The target is the copper chaperone PCu(A)C from Alphaproteobacteria.

Target sequence: MRLHAVPAALLALGLAATSPAHAHDYKAGPLKIGHPWSRATPGGARVAAGYLTVTNTGTEPDRLTGGAIEAAGRGELHTMSMEGGVMKMAPLADGLAIPPGQTVTLAPSGHHLMFLDLTTPLKKGERVKGTLRFERAGTVPVEFAVESLAAKAPETRSEKGPEAHDHGGHDHGH

Starting minibinder: EDEDDKGKELLARKRFRYVGLNWELIARRKGDDIYIKLKVNDKVYWLQAPGNVKMAIIFINYVLSQ

The predicted pose of the binder on its target:
Amino acid sequence: MRLHAVPAALLALGLAATSPAHAHDYKAGPLKIGHPWSRATPGGARVAAGYLTVTNTGTEPDRLTGGAIEAAGRGELHTMSMEGGVMKMAPLADGLAIPPGQTVTLAPSGHHLMFLDLTTPLKKGERVKGTLRFERAGTVPVEFAVESLAAKAPETRSEKGPEAHDHGGHDHGH
Amino acid sequence: EDEDDKGKELLARKRFRYVGLNWELIARRKGDDIYIKLKVNDKVYWLQAPGNVKMAIIFINYVLSQ
């Protein structure tokens, strides 16, 4: 077999299939995939969201083309933008570019994965098996951590979530 | 109802409490687009998406992140 086939097969079968239980960070070739997460779904919801970061440490551009979770029928990429006072959601049919040296963030205020036809509710504290598809890095198995909202405290959360209180305690007071 | 509501089919109208706030969600369809009016306290958010109404949770996540 030729060497060109072997590198492709190694990437396809690769390192991501055996990710350990500490599954908040993943690597796929030059891509660093950070903190795949979702939120618990309210009762009766048939859609869930997927959020994460991707850092391209390589020199070649890549593209996130999709994702899925076992608890849903399919996944789509969408973005949101404000146009004339209206928040407009649109599909990213061509995926999401990840330029070399950049970090791309999927978060509630912007780009996101949308998991459709949810078959089982997502419950706080669960981890849900899924995949991410990249144009060059291929299919990467991941787990989405279902965020454990503050149980009964409907407080306005800081941008960094429940762990942000320990930001050193010497950066307050801007 | 105002002029922006003409020609749209009502898909859902729900009032609920969530995160200590009172919410009202009104979703309407015109053609292949979904139009959502989301009220929280005295603020109104206007949202639009292609497809169907199943994406309401995404908009709620957006509003809560504000």
């Amino acid at each position: 077999m030729r060497l060109h086939a072997v590198p492709a097969a190694l990437l396809a079968l690769g390192l991501a299939a055996t990710s350990p239980a500490h599954a908040h960070d993943y690597k796929a070739g030059p891509l660093k995939i950070g903190h795949p997460w979702s939120r618990a779904t309210p009762g009766g919801a048939r859609v869930a969201a997927g959020y994460l970061t991707v850092t391209n440490t390589g020199t070649e551009p890549d593209r996130l083309t999709g994702g899925a979770i076992e608890a849903a029928g399919r996944g789509e990429l969408h973005t949101m933008s404000m146009e004339g006072g209206v928040m407009k959601m649109a599909p990213l049919a061509d995926g999401l570019a990840i330029p070399p040296g950049q970090t791309v963030t999927l978060a509630p205020s912007g780009h996101h994965l949308m998991f459709l036809d949810l078959t089982t509710p997502l419950k706080k504290g669960e981890r849900v098996k899924g995949t991410l598809r990249f144009e060059r890095a291929g299919t990467v198995p991941v787990e989405f951590a279902v965020e454990s909202l503050a149980a009964k405290a409907p407080e306005t959360r800081s941008e960094k979530g429940p762990e942000a209180h320990d930001h050193g305690g010497h950066d307050h007071g801007h | 109802e105002d002029e922006d509501d003409k020609g749209k089919e009502l898909l859902a109208r729900k009032r609920f409490r969530y995160v200590g706030l009172n919410w009202e969600l009104i979703a309407r369809r015109k053609g292949d687009d979904i139009y959502i009016k989301l009220k929280v306290n005295d603020k109104v958010y206007w949202l639009q998406a292609p497809g169907n109404v199943k994406m309401a949770i995404i908009f709620i996540n957006y509003v809560l992140s504000q």

All structures and effects on binding described here are computed predictions, not measurements.

## Step 1: Leu47→Phe

How would you rate Leu47→Phe as a change to the starting design, our first parent?

Prediction: Very harmful to binding, most likely.

Leu47, on the binder's fourth strand, rests against target Met87. Phenylalanine is also hydrophobic, but its ring is larger and more rigid. The variant cannot be placed reliably on the target, so there are no new contacts to explain the loss. The parent stays, as it does unless a variant beats it.

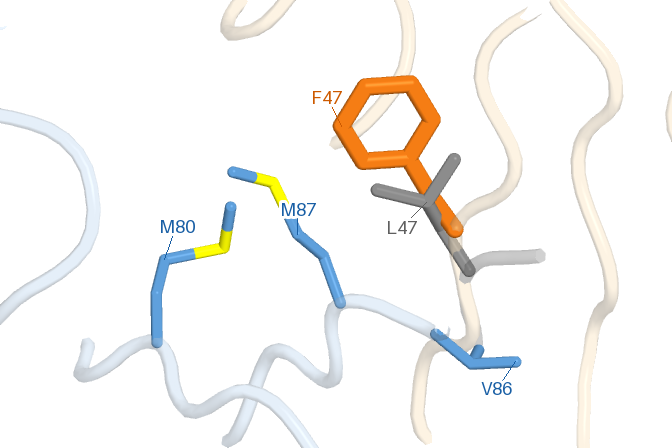
Leu47→Phe, with the old side chain in gray, the new one in orange, and target Met80, Val86 and Met87 in blue. Throughout, dashed lines are the polar contacts of just the one model drawn; the discussion ignores those that don't recur across predictions.

## Step 2: Phe59→Leu

Does Phe59→Leu weaken or strengthen binding to the target?

Prediction: It weakens binding greatly.

Phe59, in the binder's helix, only grazes target Met87 and Met89, yet with leucine no dependable complex emerges. Such light contacts hardly explain the result, though the ring may support the binder's own fold. Phe59 stays.

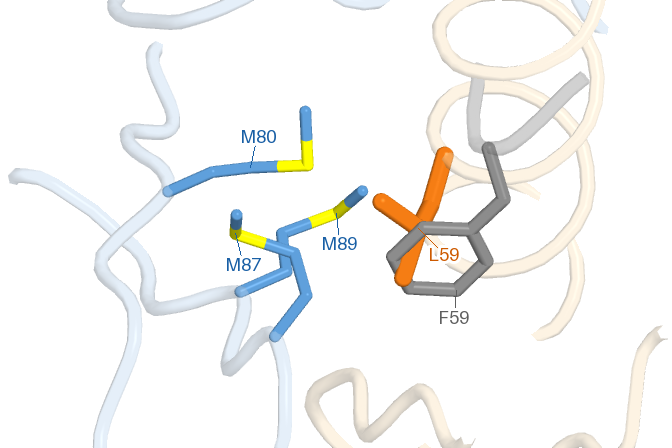
Phe59→Leu, overlaid on the parent's pose, near target Met80, Met87 and Met89.

## Step 3: Tyr62→Phe

Would Tyr62→Phe be a gain or a loss for binding?

Prediction: A large loss.

From the binder's helix, Tyr62 lies against target Met80, Met87 and Ser109. The mutation removes only the hydroxyl, but leaves the binding mode uncertain. A polar tip may suit the spot beside target Ser109, although no hydrogen bond is seen there. The parent is kept.

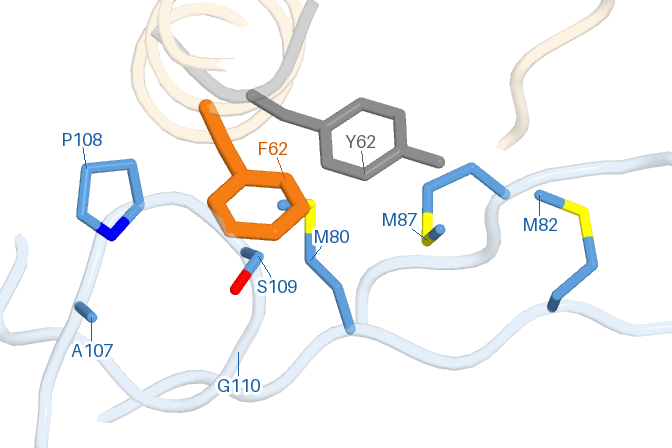
Tyr62→Phe, overlaid on the parent's pose, near target Met80, Met87 and Ser109.

## Step 4: Gln48→Tyr

In which direction does Gln48→Tyr shift affinity for the target?

Prediction: Downward; affinity likely drops steeply.

Gln48 pairs the binder's fourth strand with a target strand, making backbone hydrogen bonds to Met87 and Met89 while leaning on Lys88. Tyrosine could in principle keep those bonds, so its side chain may be the problem, but the variant's placement is too doubtful to show how. Gln48 remains.

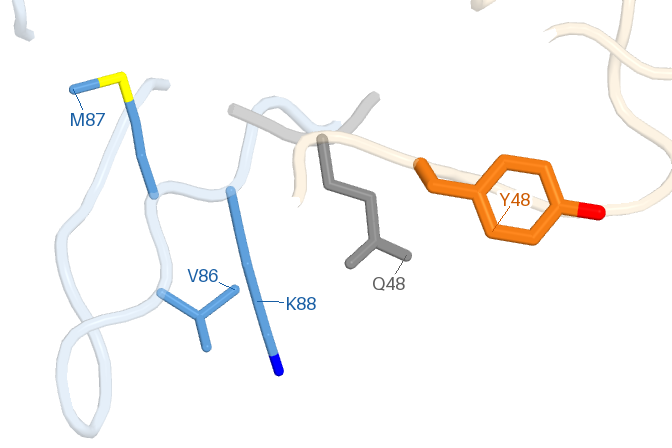
Gln48→Tyr beside target Val86, Met87 and Lys88.

## Step 5: Leu47→Val and Ser65→Leu

What is your best estimate: do Leu47→Val and Ser65→Leu together strengthen, weaken or preserve binding?

Prediction: They weaken it severely, by this estimate.

Valine shortens the strand side chain that reaches target Met87, while leucine replaces a small polar helix residue next to target Pro108. No clear bound arrangement results, and either mutation could be responsible. Neither is kept.

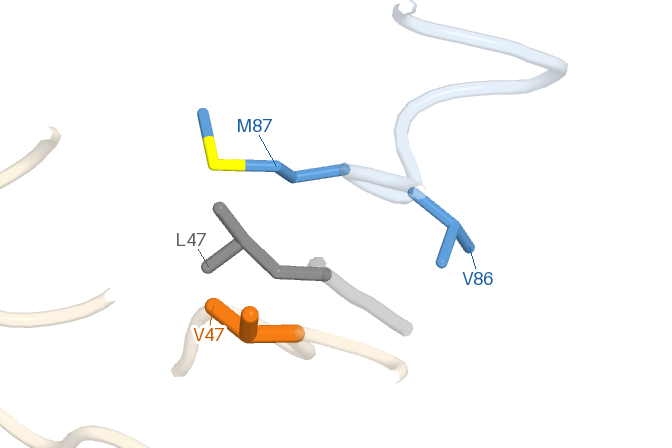
Leu47→Val beside target Val86 and Met87.

## Step 6: Ala49→Tyr

How would you rate the binder mutation Ala49→Tyr for its effect on binding?

Prediction: Very harmful, most likely.

The binder's Ala49, on the fourth strand, just brushes target Met89. A tyrosine ring may need more room than this spot offers, though without a trustworthy complex, crowding is only an inference. Alanine stays.

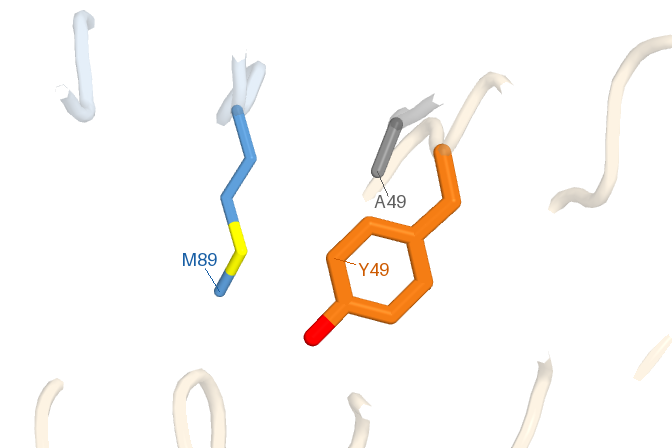
Binder Ala49→Tyr beside target Met89.

## Step 7: Gln48→Arg and Ile58→Phe

Do Gln48→Arg and Ile58→Phe together weaken or strengthen binding?

Prediction: They weaken it.

Ile58, in the binder's helix, nestles among target Ala49, Met89, His112 and Met114, where a rigid ring may fit poorly. Arginine at binder position 48 would also bring a positive charge near target Lys88. The variant's position is unresolved and the two effects cannot be separated. The parent stands.

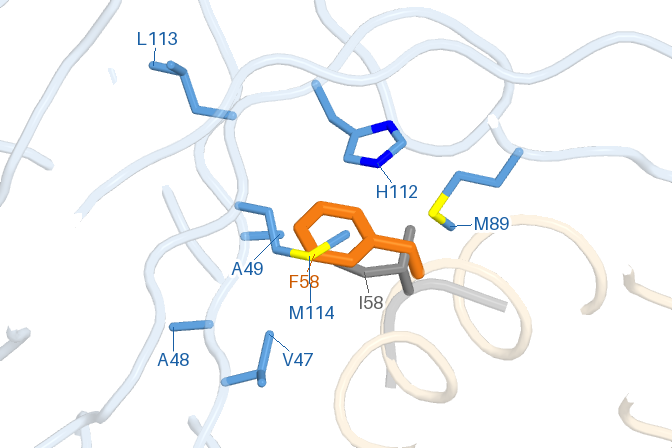
Ile58→Phe, overlaid on the parent's pose, among target Ala49, Met89, His112 and Met114.

## Step 8: Ile58→Lys

Would Ile58→Lys be a gain or a loss for binding?

Prediction: A heavy loss.

This time Ile58 changes alone, and the binder finds no convincing seat on the target. The pocket around target Met89 and Met114 is largely nonpolar, and burying a charge there probably means shedding water with little in return. Isoleucine is retained.

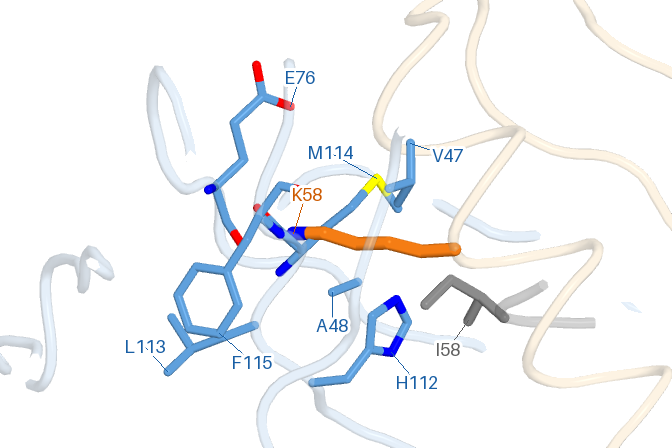
Ile58→Lys, overlaid on the parent's pose, near target Val47, Glu76, His112 and Met114.

## Step 9: Val19→Leu

Which way does Val19→Leu move affinity for the target?

Prediction: Downward; affinity likely falls sharply.

Val19 sits in a binder loop and has no consistent contact with the target. Even so, this slightly longer side chain leaves the complex ill defined, a result the contacts do not explain. Val19 stays.

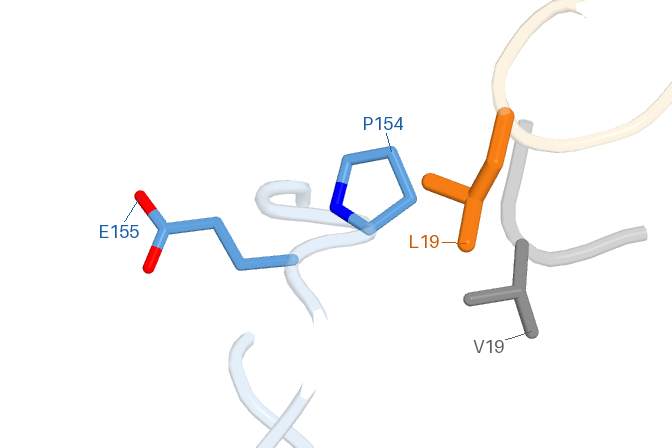
Val19→Leu, overlaid on the parent's pose, near target Pro154 and Glu155.

## Step 10: Lys54→Val and Gln66→Thr

Could you estimate whether Lys54→Val with Gln66→Thr strengthens, weakens or preserves binding?

Prediction: The pair weakens it, by this estimate.

Lys54, in a binder loop, touches target Val47 and forms a salt bridge with target Asp117. Gln66, at the binder's end, scarcely reaches target Ser109. Valine cannot make the salt bridge, a plausible cost, but the mutations come together and the variant has no reliable placement. Both are dropped.

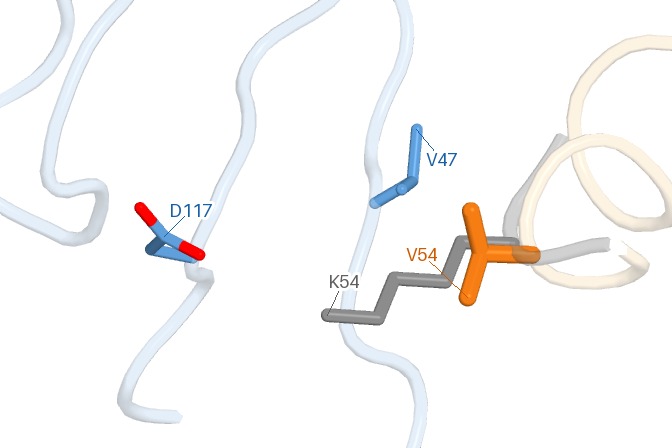
Lys54→Val beside target Val47 and Asp117.

## Step 11: Leu47→Ala and Tyr62→Phe

How would you rate Leu47→Ala combined with Tyr62→Phe?

Prediction: Harmful to binding, most likely.

Both mutations trim binder side chains that meet target Met87, and the bound geometry becomes uncertain. The setback is milder than with Tyr62→Phe alone, for reasons the contacts do not reveal. The starting design remains the parent.

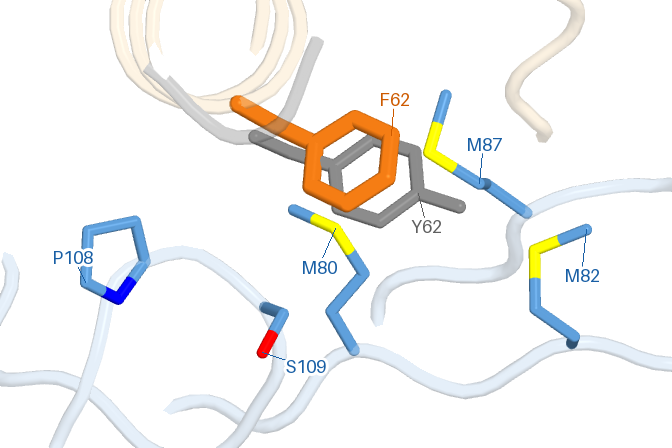
Tyr62→Phe near target Met80, Met87, Pro108 and Ser109.

## Step 12: Trp46→Lys

Does Trp46→Lys weaken or strengthen binding to the target?

Prediction: It strengthens binding.

On the binder's fourth strand, Trp46 lies against target Val86 and shares a backbone hydrogen bond with target Met87. Lysine keeps both, so these contacts alone do not explain the gain. Its hydrocarbon stem may cover Val86 well enough while its charged tip suits the surrounding water. Lys46 is carried forward in the new parent.

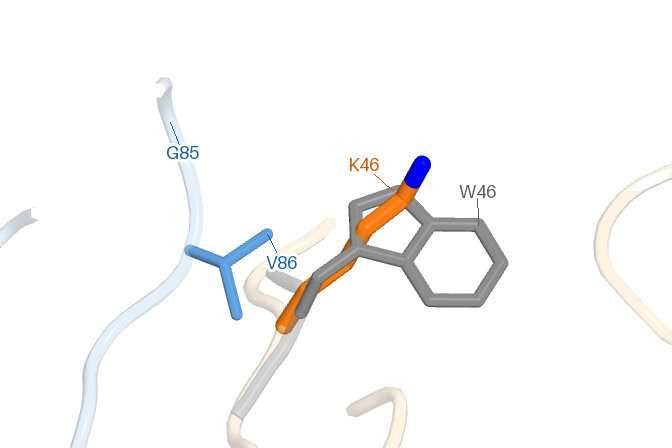
Trp46→Lys beside target Gly85 and Val86.

## Step 13: Met55→Ala

Would Met55→Ala be a gain or a loss for binding?

Prediction: A gain.

From a binder loop, Met55 reaches target Met89 and Met114, whereas alanine touches only Met89. The binder shifts, bringing its Lys54 against target Val47 and its Tyr62 against target Pro108. A smaller side chain may let the neighboring helix settle more comfortably, which would make a lost contact worthwhile. Ala55 joins Lys46 in the parent.

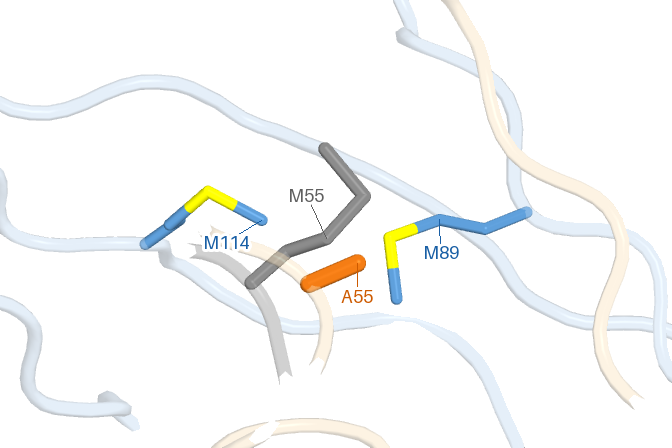
Met55→Ala beside target Met89 and Met114.

## Step 14: Tyr18→Leu and Leu47→Phe

In which direction do Tyr18→Leu and Leu47→Phe together shift affinity?

Prediction: Upward; affinity likely rises.

On the binder's first strand, Leu18 keeps tyrosine's contacts with target Pro42 and Leu149. In this parent Leu47 meets target Met87 and Met89, while Phe47 meets only Met87. The binder moves again: its Ile58 gains target Met80, and its Phe59 trades target Met87 for Met80 and Met89. The contacts gained in step 13 are lost.

Leu47→Phe alone is strongly unfavorable in step 1, so its effect appears to depend on the rest of the binder, or else Leu18 outweighs its cost. Neither mutation can take sole credit, and both enter the parent.

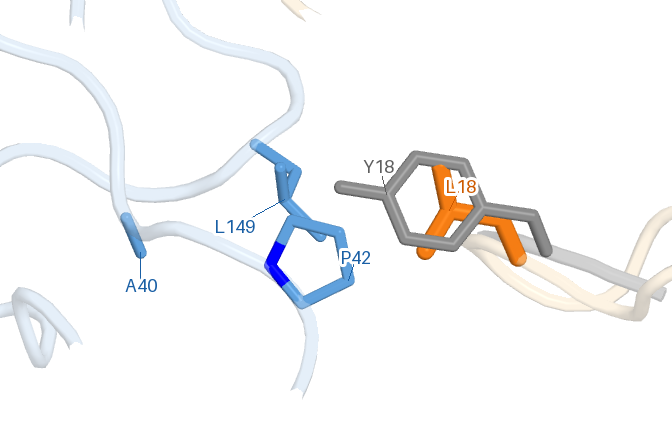
Tyr18→Leu near target Ala40, Pro42 and Leu149.

## Step 15: Lys46→Tyr and Ile58→Trp

What is your best estimate: do Lys46→Tyr and Ile58→Trp strengthen, weaken or preserve binding?

Prediction: They weaken it greatly, by this estimate.

Binder Ile58 is now surrounded by target Ala49, Met80, Met89, His112 and Met114, and tryptophan may overfill that pocket. Tyrosine meanwhile returns a ring to the position beside target Val86. No credible complex emerges, and the blame cannot be divided. The parent is unchanged.

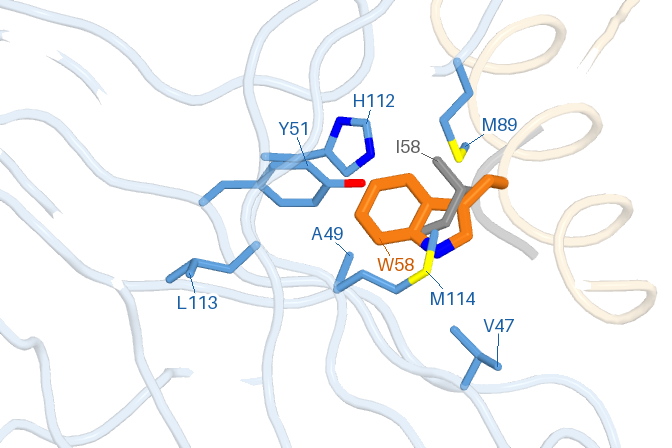
Ile58→Trp among target Ala49, Tyr51, Met89, His112 and Met114.

## Step 16: Ser65→Trp

How would you rate Ser65→Trp for its effect on binding?

Prediction: Neutral, most likely.

At the end of the binder's helix, Ser65 touches target Pro108 and makes a backbone hydrogen bond to target Lys152. Tryptophan keeps both and adds packing against target Trp37, Ser109, Lys152 and Ala153. However, target Arg39 loses its hydrogen bond and packing with binder Asn61, as well as its contact with binder Leu64. The gains and losses seem to cancel, and Ser65 stays.

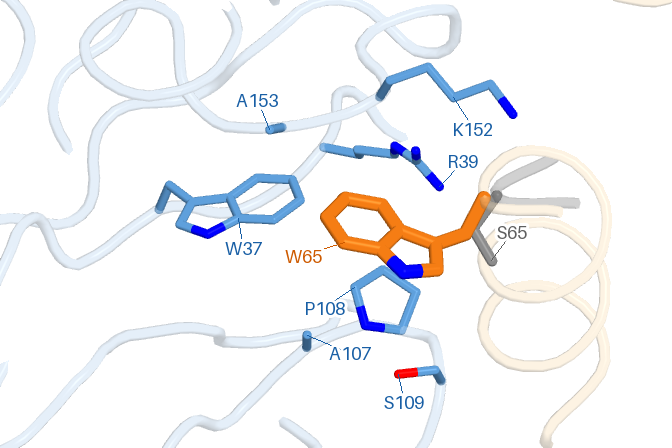
Ser65→Trp near target Trp37, Arg39, Pro108 and Lys152.

## Step 17: Gln48→Tyr

In the current parent, does Gln48→Tyr weaken or strengthen binding?

Prediction: It weakens binding.

Tyrosine preserves the backbone bonds to target Met87 and Met89 and the contact with Lys88. Elsewhere, binder Val19 picks up target Ala150, while binder Asn61 loses its hydrogen bond to target Arg39. That loss may contribute, although step 16 absorbs it without a net penalty. As in step 4, glutamine is kept.

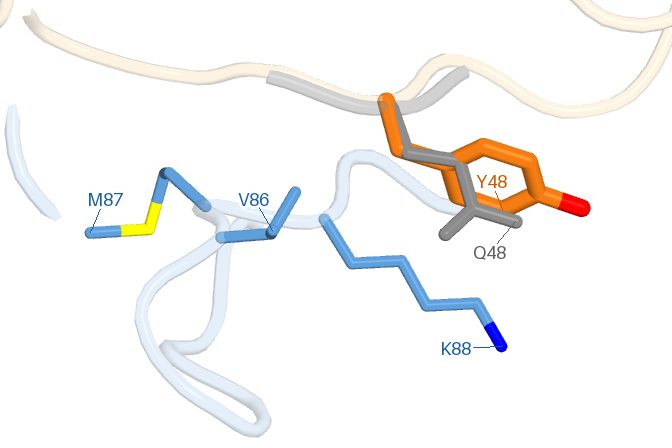
Gln48→Tyr alongside target Val86, Met87 and Lys88.

## Step 18: Lys46→Phe and Phe59→Trp

Would Lys46→Phe with Phe59→Trp be a gain or a loss for binding?

Prediction: A large loss.

Phe46 retains the contact with target Val86 and the backbone bond to Met87. Trp59, despite its size, holds only target Met89 and gives up Met80. The binder shifts, and its Asn61 no longer hydrogen-bonds to target Arg39. The larger ring may displace the helix, but Phe46 could also be at fault. Neither is adopted.

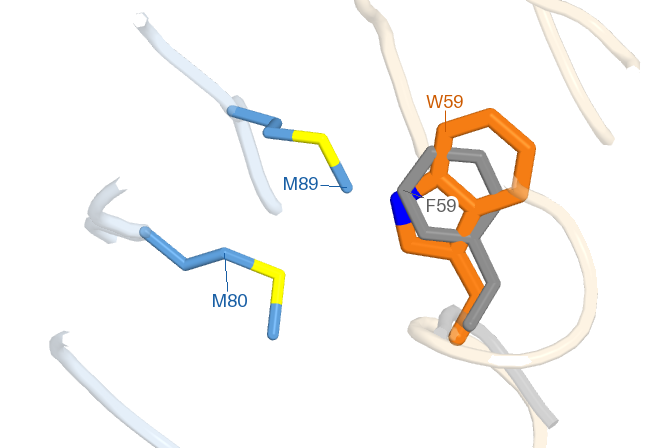
Phe59→Trp beside target Met80 and Met89.

## What the target wants

The best design carries Tyr18→Leu, Trp46→Lys, Leu47→Phe and Met55→Ala. Its interface is modelled with confidence, and it is predicted to bind far better than the start.

Final sequence: EDEDDKGKELLARKRFRLVGLNWELIARRKGDDIYIKLKVNDKVYKFQAPGNVKAAIIFINYVLSQ

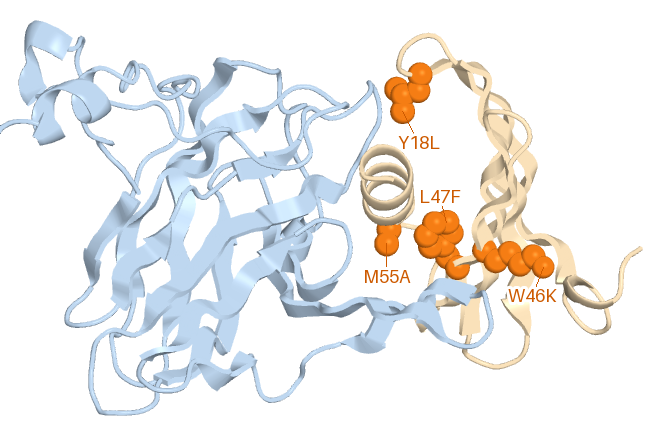
The final complex, with the target in pale blue, the binder in pale orange, and side chains that differ from the start as orange spheres.

The predictions favor a binder that pairs a strand with target Met87 and Met89, through the backbone at positions 46 and 48, and lays a helix over the methionine-rich surface alongside. Flexible, polar-tipped Lys46 and Gln48 fare better than the aromatics tried there. Binder position 47 suits a hydrophobic side chain, whose best size seems to depend on context, while alanine is preferred at 49 and 55.

On the binder's helix, the predictions favor Ile58 in the nonpolar pocket, Phe59 against target Met80 and Met89, and Tyr62 with its hydroxyl intact. Asn61 supplies hydrogen bonds to target Arg39 and Tyr51. Binder Leu18, Val19, Ile57 and Leu64 extend the hydrophobic cover across target Pro42, Val47 and Leu149.

They argue against a charge at binder position 58 and leucine at 19 or 59. Larger rings at 58 or 59 and removal of Lys54 also look unfavorable, though only paired mutations test them. Extra contact alone, as with Trp65, does not ensure better predicted binding.